Client: What is the target, and how does the starting design sit on it?

Consultant: The target is an ArsR family transcriptional regulator from Alphaproteobacteria, and the binder is a nanobody. Every structure and outcome here comes from computer prediction, with nothing measured in an assay.

Client: These are the sequences, with the nanobody numbered sequentially.

Target: MTDLLNTRMLPGVRWEILRTLHVGGHLGATEAMCQQVVNAAFVGVTAETLRNQFDYLEKRKLIEVQRSELDPWRATLSRHGTDLVEYRVDCEPGIARPALQG

Starting design: QVQLQESGGGLVQAGGSLRLSCAASGGTFRIILMAWFRQAPGKAREFAAGIFIGNGATDYEDSVKGRFTISRDNAKNTMYLQMNSLKPEDTAVYYCAALAARRGSSGDYLPETDYWGKGTQVTVSS

Predicted structure:
Amino acid sequence: MTDLLNTRMLPGVRWEILRTLHVGGHLGATEAMCQQVVNAAFVGVTAETLRNQFDYLEKRKLIEVQRSELDPWRATLSRHGTDLVEYRVDCEPGIARPALQG
Amino acid sequence: QVQLQESGGGLVQAGGSLRLSCAASGGTFRIILMAWFRQAPGKAREFAAGIFIGNGATDYEDSVKGRFTISRDNAKNTMYLQMNSLKPEDTAVYYCAALAARRGSSGDYLPETDYWGKGTQVTVSS
Repeated sequence: MTDLLNTRMLPGVRWEILRTLHVGGHLGATEAMCQQVVNAAFVGVTAETLRNQFDYLEKRKLIEVQRSELDPWRATLSRHGTDLVEYRVDCEPGIARPALQG
Repeated sequence: QVQLQESGGGLVQAGGSLRLSCAASGGTFRIILMAWFRQAPGKAREFAAGIFIGNGATDYEDSVKGRFTISRDNAKNTMYLQMNSLKPEDTAVYYCAALAARRGSSGDYLPETDYWGKGTQVTVSS
């Protein structure tokens, strides 16, 4: 029961990841950088959760992930991911993008 | 501790509307997400709608999209669920829930945890 609401925070975590990658421009960001930004808004999001959300976002073709056995993963926004973050396309389910106007 | 109190449930005819309210109170806390879950008889409790407090983003379960609207009154620390075009399958106990971090004695926030209201019954008759 107590885990039901924790899984509902994931759309918000995904949005913060996308925003972080957008700030990073063509270099994007590592999972560690994303974890730090996410944990400013959420408390206790783990590296494992971050990697799962990178997998999720890549499957949705919003980001591209460079995976390494030795180093933190790094991701960059795809064209579609950039368009989503910049409000050039409608947001898809599973991403908690805030409305521009109330 | 964060305390949540629901109100606004009741009996309504199919096609009708209800507005649920949830008031949050108690202690020093940082609420990250507020949501409505519902549990029909014999079924698991399931997510219906949520709102992120920091940026106002909303999320809806597919079967309620377009019919339910979640909102928050910042001045009253109260969350609402406007339920329109109600169907008999919307019959359930509706629970207000919050994902919140309490401030510890050191002033740092403790990890987030779920807080739940006691629920309010919504019954939709055909």

Consultant: The binder's F37, A97, L99, D114 and W116 gather around target L4 and L5. Target R8, further along that helical stretch, lies against binder L33 and F47 and forms a salt bridge with D59. In CDR2, F52 nestles among target M9, G12, F42 and A96, while N55 and A57 rest on target P98. Binder R30 and E112 hydrogen-bond to the target backbone, at A40/A41 and V43 respectively. Each step changes the best binder so far, called the parent.

Client: Step 1 is N55E with L99I. N55 touches target P98, and L99, in CDR3, touches L5 and M9. What happens?

Consultant: This is a much poorer predicted binder, with no reliable pose. Branching near the backbone may fit badly beside target L5 and M9, but the new charge could also be responsible.

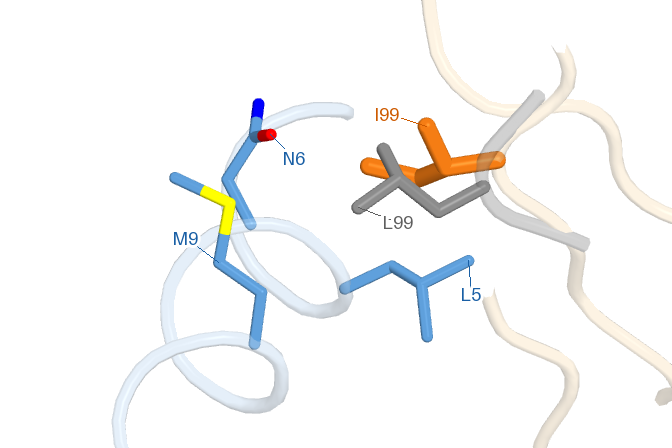
L99I overlaid on the parent's pose near target L5, N6 and M9, with the old side chain gray, the new one orange and target residues blue. Only one of the repeated predictions is pictured each time, with dashes for its possible hydrogen bonds; a bond that most other predictions lack is treated as absent in the text.

Client: What about L33I and A57L? CDR1's L33 lies against target R8, and A57 against A96 and P98.

Consultant: They are predicted to impair binding severely, and the binder cannot be placed with confidence. Leucine may overfill alanine's space, or isoleucine may be the wrong shape beside target R8.

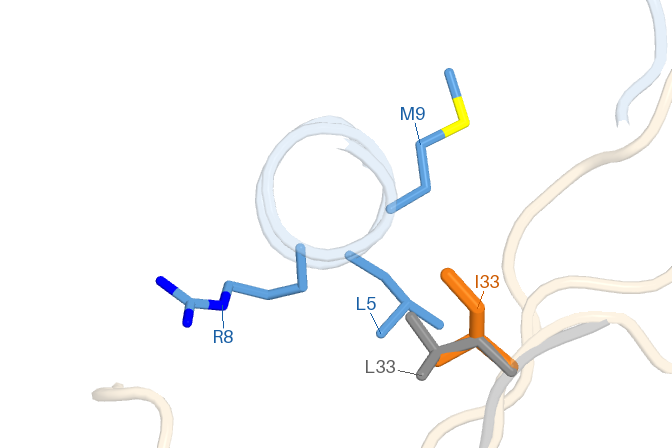
L33I overlaid on the parent's pose, with target L5, R8 and M9.

Client: Next come F52W, D59Y and E112P, replacing the ring by target G12, the partner of R8 and the hydrogen bond to V43.

Consultant: The trio is predicted to destabilize the complex greatly. No dependable pose emerges. A larger ring, a lost charge pair and a proline constraining CDR3 are all plausible causes.

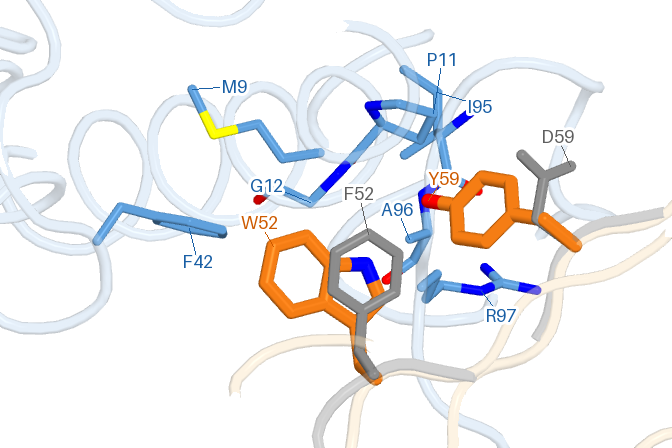
F52W and D59Y overlaid on the parent's pose, near target M9, G12, F42 and A96.

Client: And F52Y, L99Y and E112L? The old residues all touch target M9 or F42.

Consultant: That makes a poorer predicted binder. Y52 hydrogen-bonds to the backbone of target R8, but neither tyrosine packs against M9. L112 touches V43 without a hydrogen bond. The new polar contact apparently fails to repay these losses.

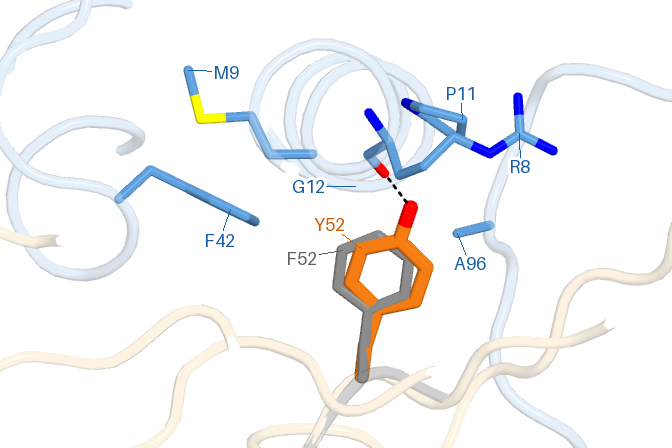
F52Y among target R8, M9, G12, F42 and A96.

Client: Step 5 brings A100V and D108N, in CDR3. Neither original residue contacts the target consistently.

Consultant: The pair is predicted to improve binding and is carried forward. Neither new residue makes steady contact, but binder A101 now meets target V43, and W116 meets M1. Added bulk or the removed charge may help position the loop.

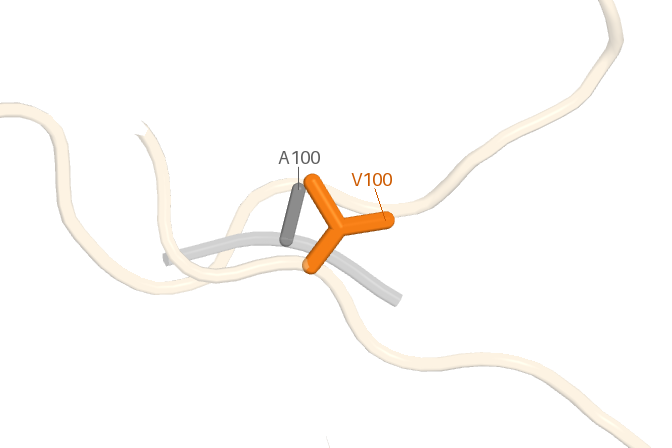
A100V, with no target residue close enough to draw.

Client: What does E112G do alone? The glutamate lies against target V43 and bonds to its backbone.

Consultant: It is predicted to impair binding. Glycine makes no lasting contact, binder A101 leaves target V43, and R30 loses its hold on A41. In this parent, the glutamate seems to steady that whole edge.

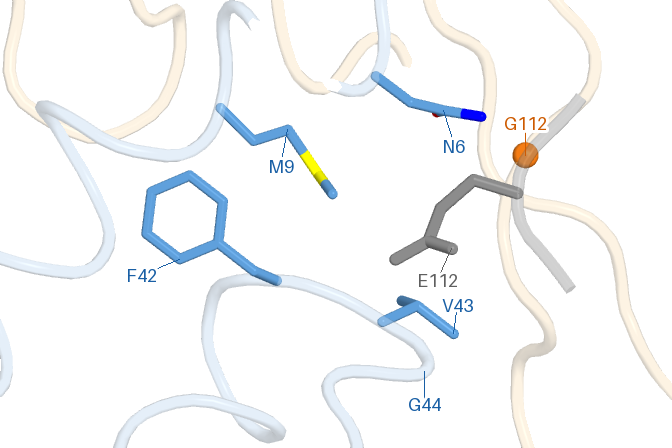
E112G near target F42, V43 and G44.

Client: How does Y109W fare? This CDR3 tyrosine also rests on target V43.

Consultant: It gives a better predicted binder and joins the parent. Tryptophan only grazes target V43, and binder P111 takes over there while E112 loses its contacts. These shifts do not clearly explain the gain; the larger ring may favor a useful loop shape.

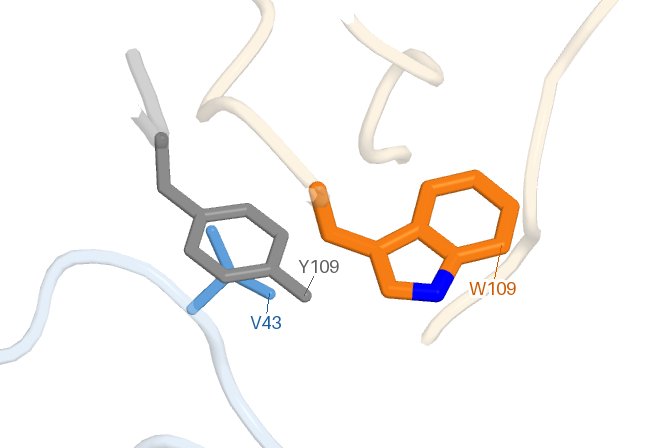
Y109W beside target V43, with the old binder overlaid on the new pose.

Client: Now A35Y and L110I. A35, in CDR1, just brushes target L5, and L110 brushes V43.

Consultant: They are predicted to destabilize the complex sharply, leaving no trustworthy pose. A tyrosine may crowd the space around target L5, although L110I could contribute.

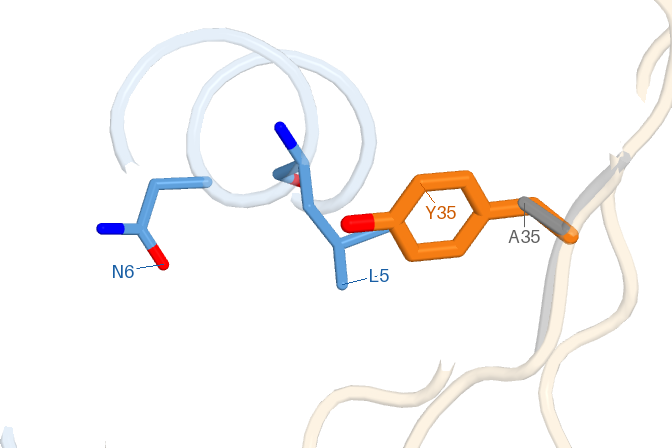
A35Y overlaid on the parent's pose, near target L5 and N6.

Client: Step 9 combines R30L, L110V and E112G. R30 bonds to target A40 and A41, L110 grazes V43, and E112 currently has no steady partner.

Consultant: The result is a poorer predicted binder. L30 loses steady contact, while V110 and G112 only skim target V43. Leucine's side chain cannot donate hydrogen bonds to backbone carbonyls as arginine's can, which may account for part of the loss.

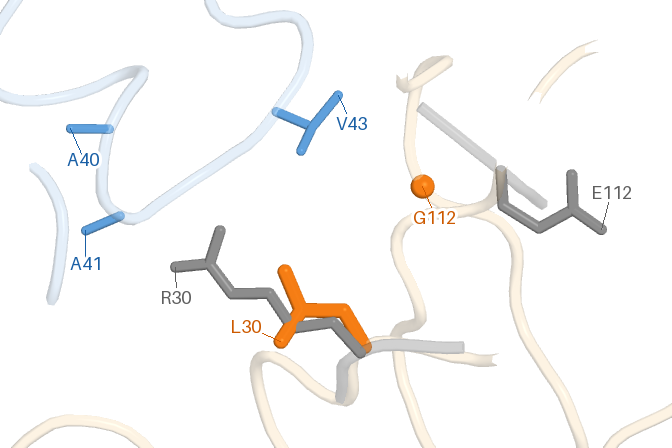
R30L and E112G, with target A40, A41 and V43.

Client: What of N55S with W109Y? N55 rests on target P98, and W109 lightly touches V43.

Consultant: Together they are predicted to impair binding greatly. Serine hardly reaches target P98, and binder D59 loses contact with P11. Y109 and E112 return to target V43 as P111 leaves. Undoing the helpful tryptophan probably matters, and the shorter serine may add to the cost.

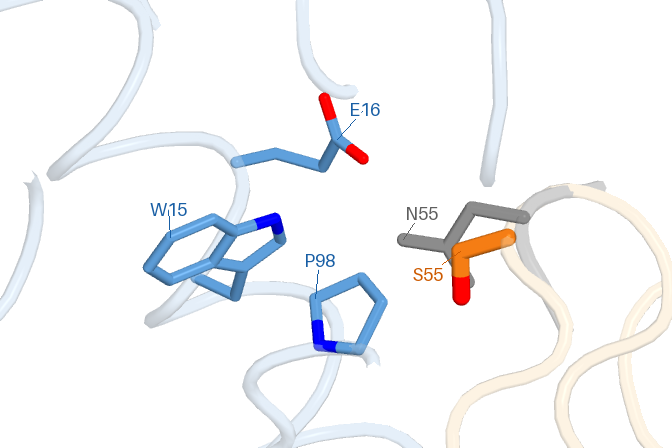
N55S near target W15, E16 and P98.

Client: Then T58I, D114G and Y115F. T58 grazes target A96, D114 bonds to T2 and packs against T2 and L5, and Y115 has no regular contact.

Consultant: This set is predicted to stabilize the complex, so all three enter the parent. I58 has no steady contact, and G114 and F115 only brush target L5. Binder E112 regains its bond to target V43, while P111 leaves V43 and L33 leaves L5. Removing polar groups near that leucine may help, but no single change can take the credit.

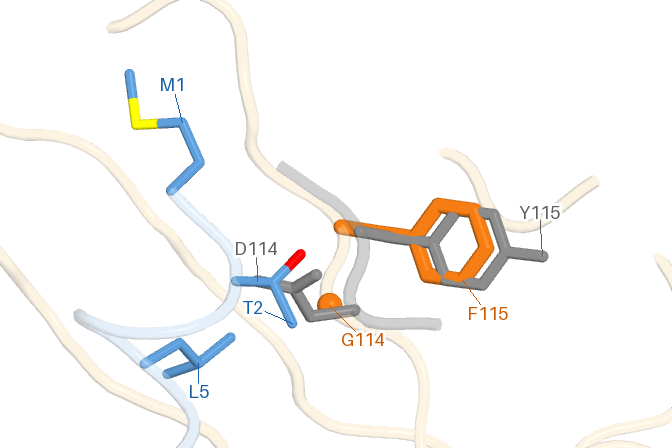
D114G and Y115F beside target M1, T2 and L5.

Client: What about F52M and L99Q? Both original residues pack against target M9, with L99 also covering L5.

Consultant: They yield a far poorer predicted binder with an uncertain pose. Methionine lacks the flat ring that lies over target G12, and glutamine brings a polar amide to a greasy patch. Either could be costly.

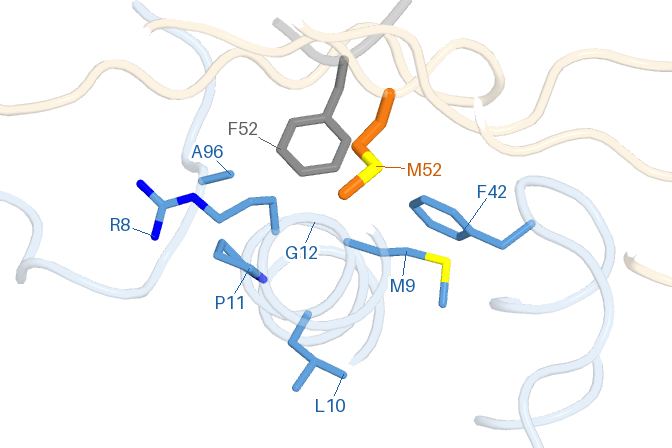
F52M among target M9, G12, F42 and A96.

Client: Step 13 is N55S, V100T and E112G. N55 touches target P98, V100 has no steady partner, and E112 holds F42 and V43.

Consultant: Predicted binding is about unchanged, and the parent stays. S55 skims target P98, while T100 and G112 make no consistent contact. Binder P111 moves onto target V43, perhaps compensating, so the glutamate is not always essential.

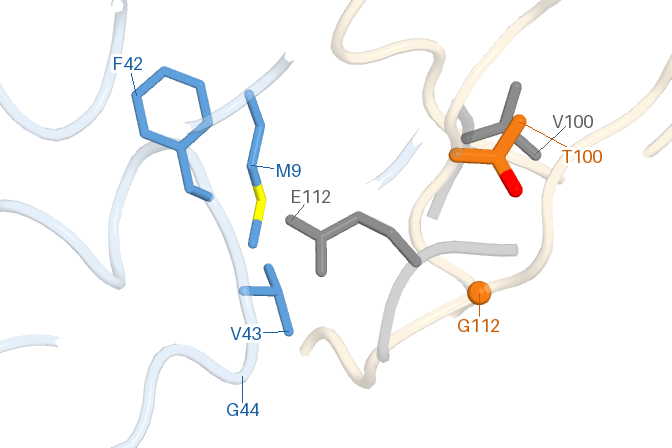
E112G and V100T, with target M9, F42, V43 and G44.

Client: And N55S and E112G with L99Y instead, replacing the leucine on target L5 and M9?

Consultant: That is predicted to impair binding. Y99 keeps both contacts, and binder I32 and L33 also reach target M9; S55 and G112 have only glancing contacts. Comparison with the previous step suggests tyrosine fits less well than leucine, though position 100 differs too.

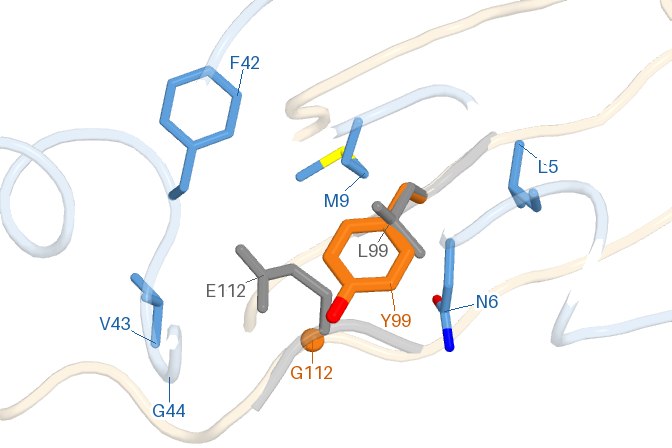
L99Y and E112G, with target L5, M9, F42 and V43.

Client: Next are R30F, A57F and A97V. R30 bonds to target A40 and A41, A57 meets A96 and P98, and binder A97 meets L5.

Consultant: These are predicted to destabilize the complex badly, and no convincing pose is found. Both alanines may occupy tight spaces, and phenylalanine cannot replace arginine's hydrogen bonds.

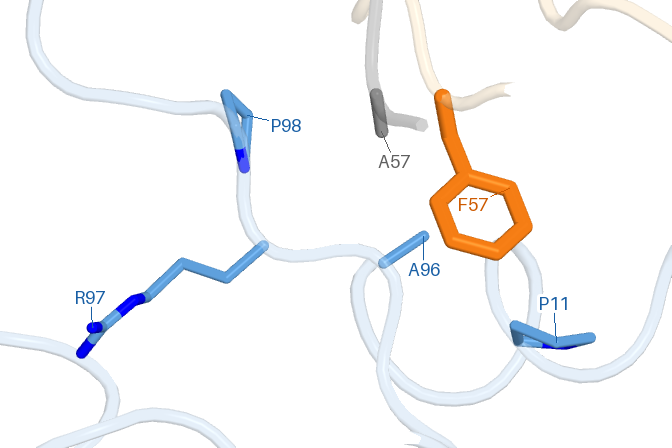
A57F near target P11, A96, R97 and P98.

Client: How about L33I, F52Y and A57G, where the old residues cover target R8, the patch around G12, and A96 with P98?

Consultant: It is a much poorer predicted binder. I33 shifts to target M9, Y52 bonds to R8's backbone, and G57 only skims A96 through P98. Binder N55 gains a bond to target E16 and P111 meets V43, but R30's bond to A41 and E112's to V43 disappear. The binder seems to sit differently, and its new hydrogen bonds do not compensate.

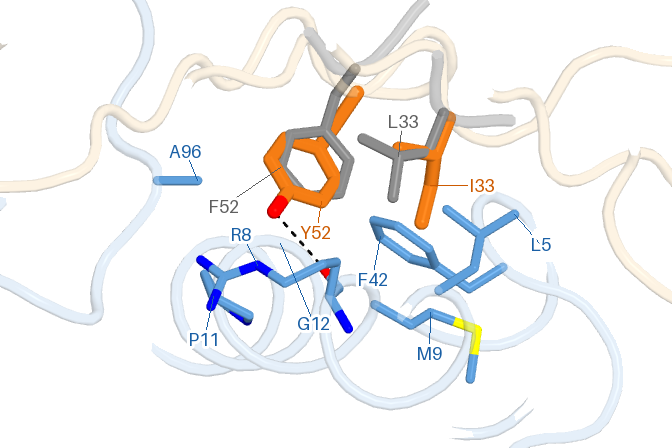
F52Y and L33I, with target R8, M9, G12 and F42.

Client: Step 17 has L33I, D59P and F115L. L33 and D59 both engage target R8, while F115 grazes L5.

Consultant: The combination is predicted to impair binding heavily, with no credible pose. Proline removes the salt bridge and may distort the binder's strand. L33I also recurs in large losses, though never alone.

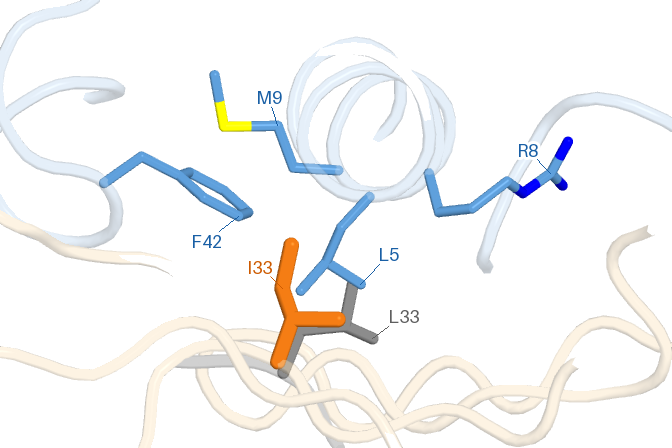
L33I overlaid on the parent's pose, near target L5, R8, M9 and F42.

Client: What happens with N55S and F115Y? N55 rests on target P98, and F115 brushes L5.

Consultant: They are predicted to destabilize the complex. Serine has less contact with target P98, and tyrosine still brushes L5. The restored hydroxyl may suit that nonpolar spot less well, but serine could share the blame.

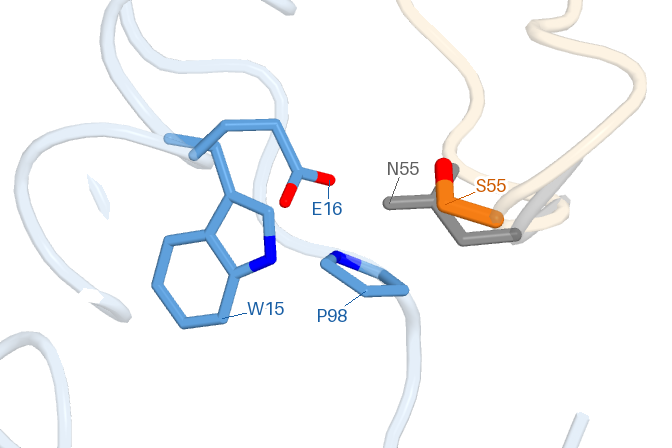
N55S beside target W15, E16 and P98.

Client: And I32M, F52L and D59W? I32 and F52 share target F42, and D59 pairs with R8.

Consultant: That produces a far poorer predicted binder, without a well-defined pose. Losing the aromatic ring and the charge pair together probably undermines the center of the interface.

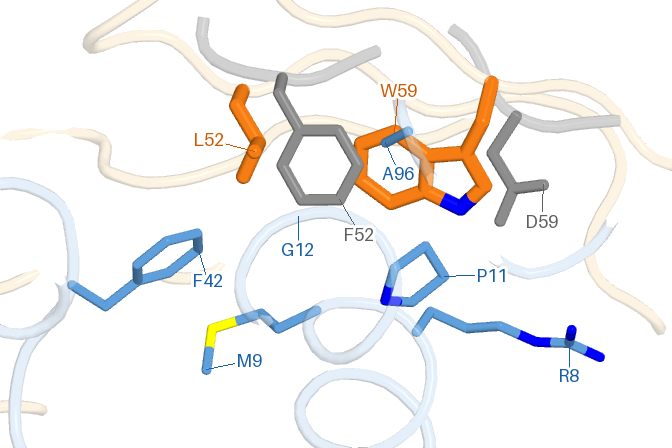
F52L and D59W near target R8, M9, G12 and F42.

Client: Which design is best overall?

Consultant: The one from step 11, carrying T58I, A100V, D108N, Y109W, D114G and Y115F. It is a far better predicted binder than the start, with a confidently modelled interface.

Final design: QVQLQESGGGLVQAGGSLRLSCAASGGTFRIILMAWFRQAPGKAREFAAGIFIGNGAIDYEDSVKGRFTISRDNAKNTMYLQMNSLKPEDTAVYYCAALVARRGSSGNWLPETGFWGKGTQVTVSS

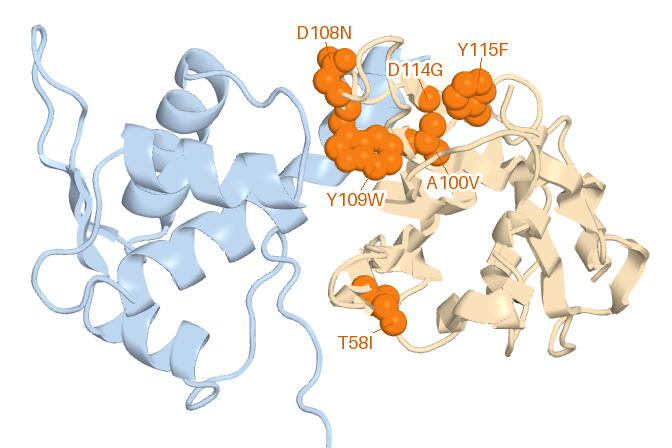
The whole final complex, with the target pale blue, the binder pale orange and side chains that differ from the start as orange spheres.

Client: So what does this target want from a binder?

Consultant: The predictions favor preserving the central contacts and tuning their surroundings. Target L4, L5 and M9 take nonpolar partners: binder F37, A97 and L99. Target R8 suits an acid at 59, flanked by L33 and F47. The patch around target G12 and F42 favors phenylalanine at 52, with A57 and N55 beside P98. The target backbone at A40 and A41 accepts hydrogen bonds from R30, while E112's bond to V43 is useful but sometimes dispensable.

The predicted gains come at the edges, mostly in CDR3, including tryptophan at 109. The predictions discourage enlarging the alanines at 35, 57 and 97, removing the salt bridge, or replacing L33, F52 or L99, even with similar residues. Those warnings rest on combined changes, so each position's share remains uncertain.